An isoleucine on a helix of the thioredoxin-like protein YusE, from Paenibacillaceae, lay in the middle of the site studied here, flanked by a lysine and a glutamate. Variants of a 77-residue helical minibinder were ranked against this target, each made from and compared with the best design so far, termed the current lead. Nothing was measured: the structures were computed, and every statement about binding was inferred from them.

Target sequence: MNTKQSKITELNEKQLHALANIDIGKAAVLFTTPFCGTCKVALKMLEIVAETNVPYHLYQANINFTPFFREHWQIKSIPALVIIENGSIAKTIYAMRSVADLYEQLT

Starting binder: SGARRLLREFAARVEGGETPSDEEFRRAVREIMKMASRRNTRRFMRDADEAVAEAESEEDLRRRLREVLARMIRRML

Folding the sequences together gives this model.
Amino acid sequence: MNTKQSKITELNEKQLHALANIDIGKAAVLFTTPFCGTCKVALKMLEIVAETNVPYHLYQANINFTPFFREHWQIKSIPALVIIENGSIAKTIYAMRSVADLYEQLT
Amino acid sequence: SGARRLLREFAARVEGGETPSDEEFRRAVREIMKMASRRNTRRFMRDADEAVAEAESEEDLRRRLREVLARMIRRML
């Protein structure tokens, strides 16, 4: 029995390249670092939303190990939630201050 | 049912001063959301926002979020 379970899959840079080259419909990638307090809060908020059957595939990535995407997706700060729809970036969310707003954006 | 028993046990533990694990919390959210209306889900999300705004630490936020869920459980069950 798997006693630790999260619907948010952590990706390395190779896996993120694979994701970026496949149109899987709706996806969102949360970029963080391990020692960022606001990132931990953002992840907890996203984890709550993830349990509500949102139509997005949800991922996280450590920005320090994804330098290609930091540059090419123009990630200015963390935490950052990159919304991907139909194979392209629809928007990037930096102000993750509301669980309710995050829920509405992902449903 | 097993889902209702799980949820009632969760709420009782929180009311007793426990802070269930992150895995237990995620599982309880998943189970309650299977039966929650859109209105109840939005209310939960607004209450979670209040918990985020009031929390003084990561540990405090964890505790407050479990309390929000326990209140939802008691309202619905």

In the starting model, binder helix 2 ran past target E51 and T52, helix 3 covered target V99, A100 and Y103, and helix 4 reached target K44. Binder F25, F44 and L65 converged on the central isoleucine, I48.

In round 1, E9A+M45L was predicted to be damaging. Binder E9, on helix 1, had no stable contact with the target, whereas binder M45, on helix 3, rested against target I48, T52, V99, A100 and Y103. The variant could not be placed reliably, perhaps because branched leucine fitted this largely nonpolar patch less well than flexible methionine.

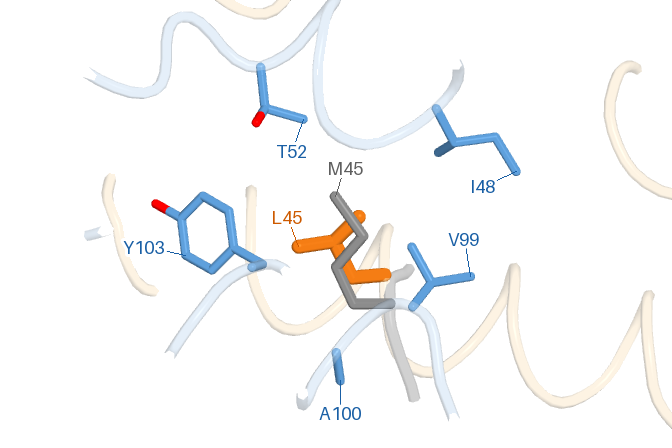
Binder swap M45L beside target I48, T52, V99, A100 and Y103, with the old side chain gray, the new one orange and target residues blue. Only one of the repeated predictions is pictured each time, with dashes for its possible hydrogen bonds; the description keeps to bonds found in a majority of the models.

Round 2 tested E23Y+M45L, which was also predicted to be damaging. Binder E23, on helix 2, had lain against target T3, and again no dependable binding mode emerged. The recurring leucine was the likeliest cause, although it was never tested alone.

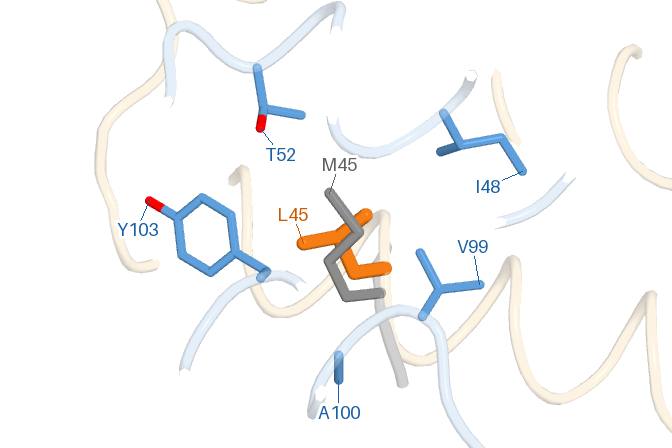
Binder swap M45L with target I48, T52, V99, A100 and Y103.

V29L+E58D, in round 3, was predicted to be advantageous and became the current lead. On helix 2, the larger L29 kept valine's contact with target E51 and also reached target I48. On helix 4, D58 retained the salt bridge to target K44 without glutamate's additional packing. Binder F25 and A48 lost their contacts with target I48 and V99, respectively, and binder R62 no longer sat near the like charge of target K44. Better nonpolar coverage or reduced repulsion may have helped, but neither swap could be credited separately.

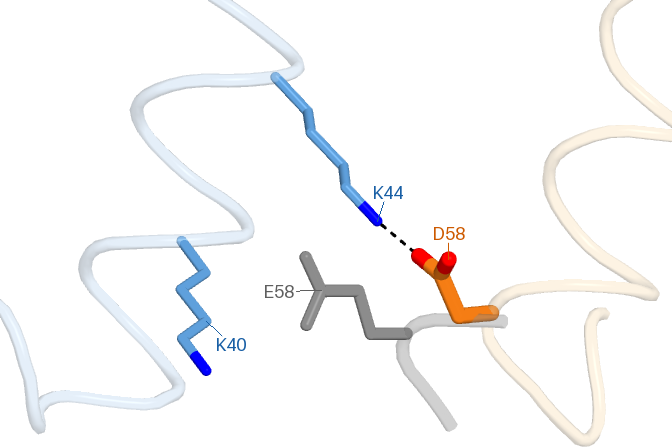
Binder swap E58D near target K40 and K44.

In round 4, V52L was predicted to be advantageous and was carried forward. This helix 3 valine had only grazed target V41, while leucine lightly touched target K44, M45, I48 and V99. Binder L61 also settled against target K44, and binder M45 lost its contact with target I48. The extra carbon plausibly filled space over the target's nonpolar surface.

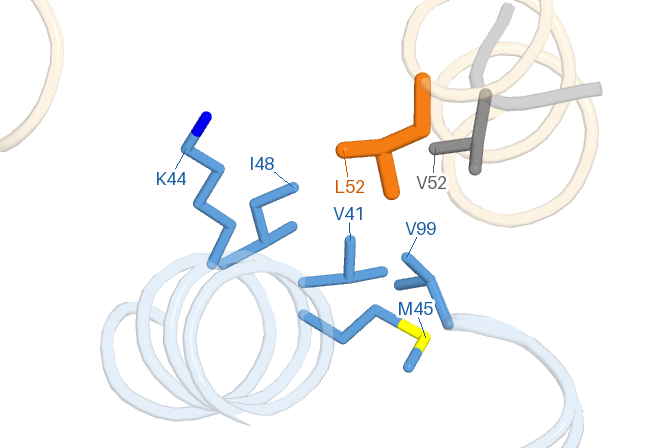
Binder swap V52L among target V41, K44, M45, I48 and V99.

Round 5 introduced R42E+D49L, a pair predicted to be severely damaging. On helix 3, R42 had formed a salt bridge with target E104, while D49 lay against target S98 and V99 and accepted hydrogen bonds from the backbone of V99 and A100. No reliable complex was obtained. Glutamate could repel target E104 and a leucine side chain cannot accept hydrogen bonds, so either swap might have been responsible.

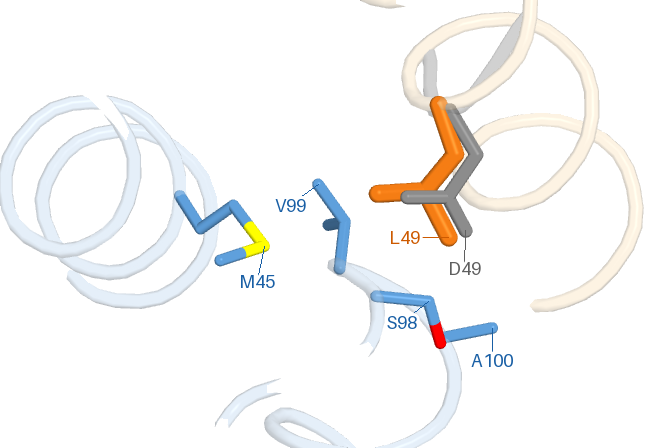
Binder swap D49L, with the variant superposed on the earlier design's pose, beside target M45, S98, V99 and A100.

For M33Q+M45E in round 6, the predicted effect was again severely damaging. Binder M33, on helix 2, had touched target T52, and binder M45 had covered target T52, V99, A100 and Y103. The variant's position was uncertain, but polar groups, especially a carboxylate, would probably be costly to bury there.

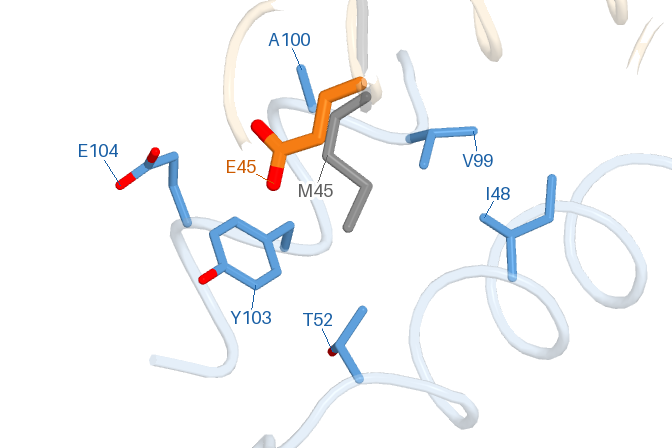
Binder swap M45E, overlaid on the earlier design's pose, with target I48, T52, V99, A100, Y103 and E104.

In round 7, R26N+L29D was predicted to be strongly damaging. Both helix 2 residues had rested on target E51, and the variant lacked a trustworthy placement. Aspartate may have brought a repulsive charge toward that glutamate, though the loss of the arginine could also have contributed.

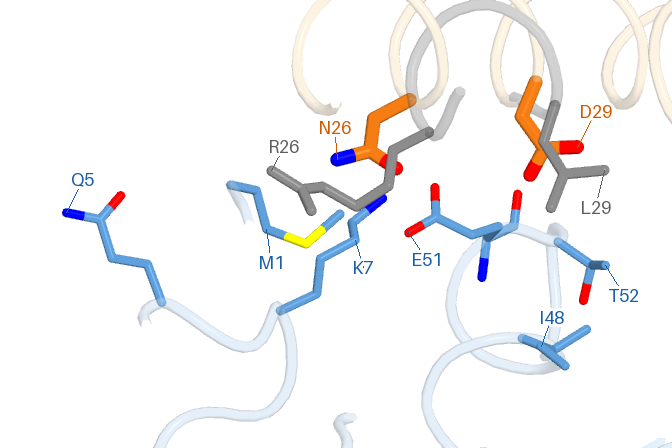
Binder swaps R26N+L29D with target M1, Q5, K7, I48, E51 and T52.

F10Y, in round 8, was predicted to be tolerated, leaving the current lead unchanged. Neither ring made a lasting target contact from helix 1, so the added hydroxyl presumably had little bearing on the interface.

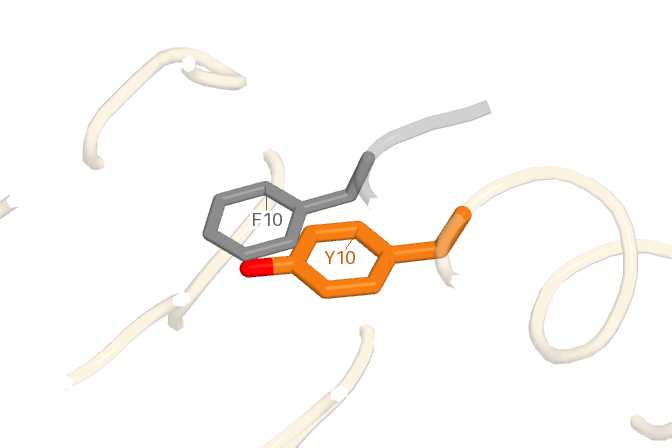
Binder swap F10Y, with no target residue near enough to be drawn.

Round 9 combined R38K+L61H, which was predicted to be tolerated but was not retained. On helix 3, K38 lost the salt bridge that arginine had made with target E104. On helix 4, H61 only brushed target K44, against which leucine had packed. Neither original contact appeared essential.

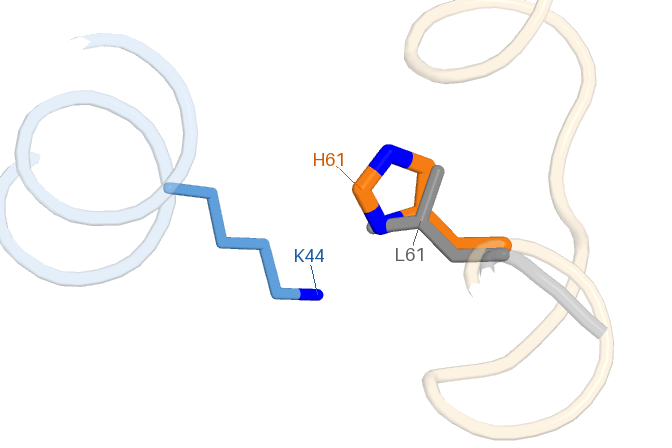
Binder swap L61H beside target K44.

In round 10, D58L was predicted to be severely damaging. The salt bridge to target K44 gave way to glancing contacts with target K40, V41 and K44, and binder L61 no longer rested on that lysine. Because the swap was made alone, it suggested that this lysine-bearing edge needed an acidic partner.

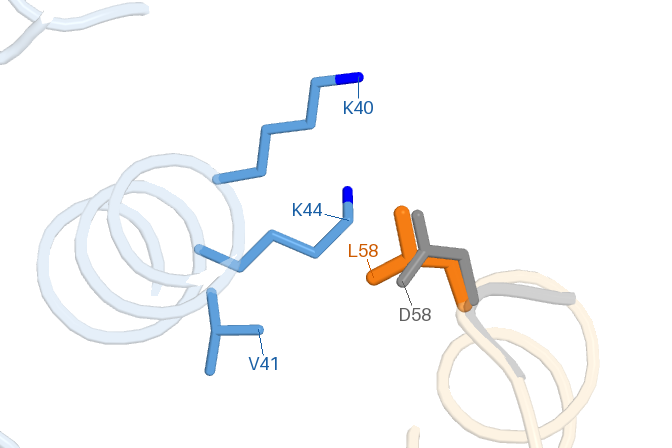
Binder swap D58L near target K40, V41 and K44, with the old binder superposed on the new pose.

The round 11 pair, F44L+D58E, was predicted to be damaging. Binder F44, on helix 3, had packed against target I48, whereas the smaller leucine made no consistent contact. Binder E58 still paired with target K44. Loss of the aromatic packing was the more visible explanation, but the longer acid may also have carried a cost.

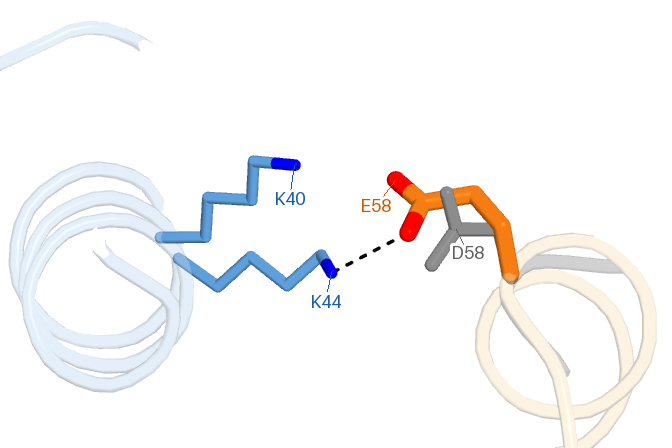
Binder swap D58E near target K40 and K44.

Round 12 brought M35E+T41I, predicted to be tolerated and not carried forward. Binder position 35, on helix 2, had no regular target partner as either residue. On helix 3, isoleucine lay against target Y103 as threonine had, consistent with their shared beta-branched shape.

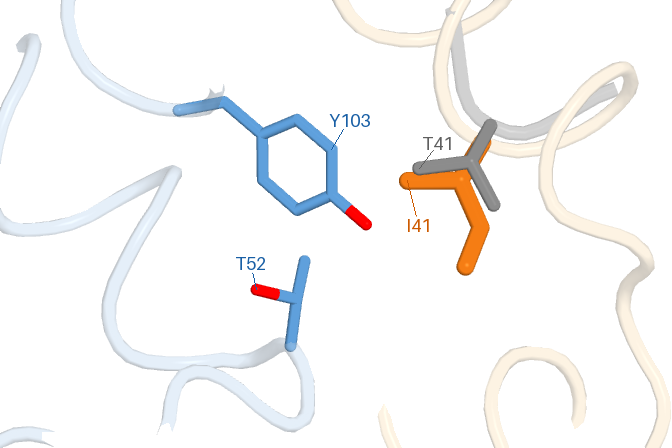
Binder swap T41I with target T52 and Y103.

In round 13, R30F+L61F was predicted to be tolerated, and the current lead stood. Binder R30, on helix 2, had formed a salt bridge with target E51 while sitting near the positive target K7, whereas phenylalanine merely skimmed E51. Losing an attraction and a repulsion together may have balanced out. Binder F61 preserved the packing against target K44.

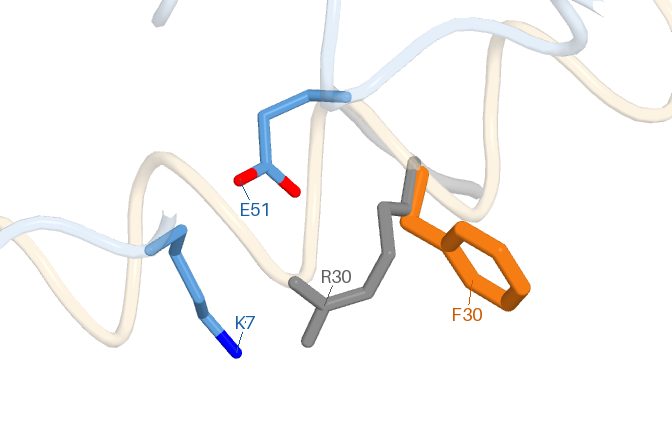
Binder swap R30F near target K7 and E51.

M45S+L65Y, in round 14, was predicted to be severely damaging. Binder M45 had covered target T52, V99, A100 and Y103, and L65, on helix 4, had met target I48. The variant could not be positioned with confidence. Serine's hydroxyl may have suited the nonpolar patch poorly, or tyrosine may have crowded target I48.

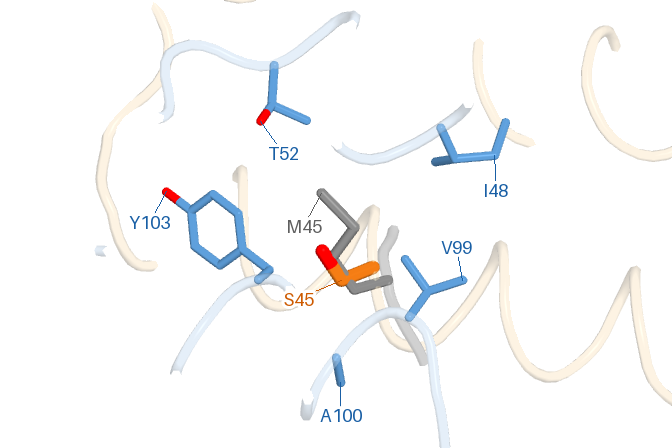
Binder swap M45S with target I48, T52, V99, A100 and Y103.

In round 15, M45A was predicted to be advantageous and joined the current lead. Alanine kept only the contacts with target V99 and A100, but its neighbours took over the rest: binder T41 and F44 now reached target T52, and binder R42 lay against target Y103. A small, helix-favoring side chain probably let helix 3 settle closer. This reading fitted the earlier variants, since leucine remained bulky, glutamate was charged and serine was polar.

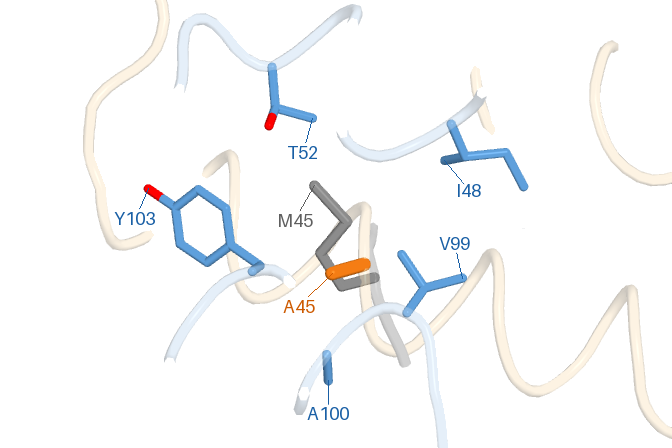
Binder swap M45A with target I48, T52, V99, A100 and Y103.

Round 16 tested D22E+L29A, which was predicted to be advantageous and was kept. Binder D22, on helix 2, by then had no stable target contact, and E22 came near the like charge of target E51. Binder A29 scarcely reached that glutamate, binder F25 packed against it instead, and binder R30 lost its salt bridge to it. Alanine may have made room for the ring, but the contacts did not readily explain the gain.

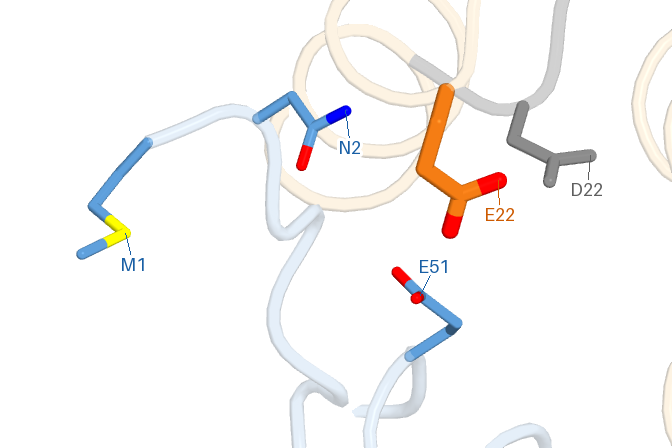
Binder swap D22E near target M1, N2 and E51.

In round 17, F25H+R26E was predicted to be tolerated, without displacing the current lead. Binder H25 replaced packing against target E51 with a hydrogen bond. Binder R26 had lain against target K7 despite their like charges, whereas E26 touched it only lightly, and binder E22 no longer approached target E51. The apparently better charge matching brought no clear benefit.

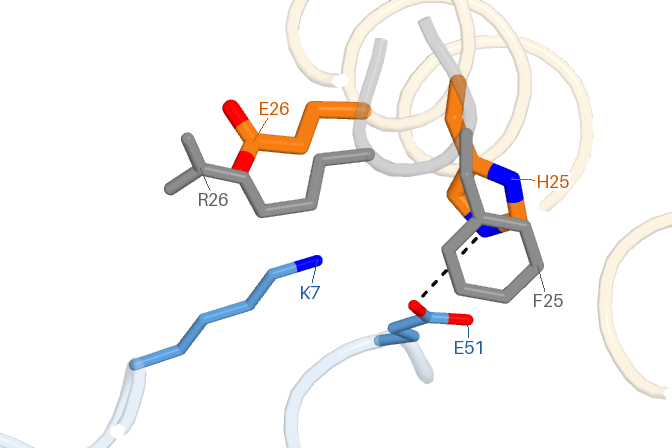
Binder swaps F25H+R26E with target K7 and E51.

L65A, in round 18, was predicted to be damaging. The helix 4 leucine had rested on target I48, and alanine made no lasting contact, which probably left part of that hydrophobic side chain uncovered.

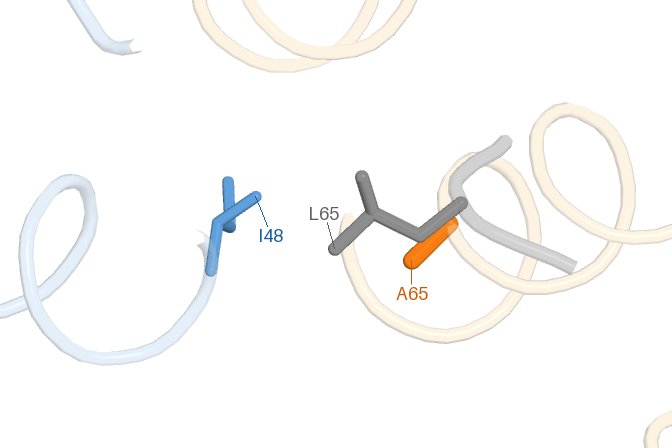
Binder swap L65A beside target I48.

The best design overall was that of round 16, which differed from the start by D22E+V29A+M45A+V52L+E58D. It ranked far above the starting binder, and its interface was predicted with confidence.

Final binder: SGARRLLREFAARVEGGETPSEEEFRRAAREIMKMASRRNTRRFARDADEALAEAESDEDLRRRLREVLARMIRRML

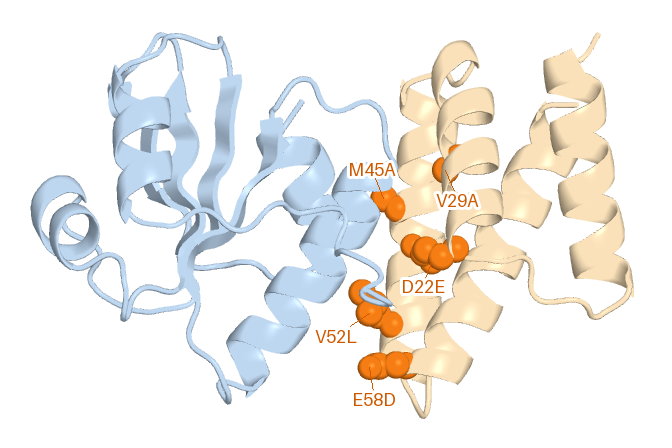
The whole final complex, with the target pale blue, the binder pale orange and side chains that differ from the start shown as orange spheres.

Taken together, the predictions favored a binder that surrounded target I48 with substantial hydrophobic side chains, namely L52, L65 and probably F44, while placing a small alanine at binder position 45 against target V99 and A100. Beside this core, they favored an acid at binder position 58, aspartate in the best design, to pair with target K44. Binder D49 at the backbone of target V99 and A100, and binder R42 opposite target E104, also appeared worth preserving, although they were only changed together. Binder positions 25, 26, 30, 38, 41 and 61 accepted different side chains, and position 29 accommodated leucine or alanine.

The predictions disfavored replacing the acid at binder position 58 with leucine and trimming binder L65. With the weaker evidence of paired swaps, they also disfavored leucine or polar residues at binder position 45, an acid at 29, a smaller side chain at 44 and tyrosine at 65.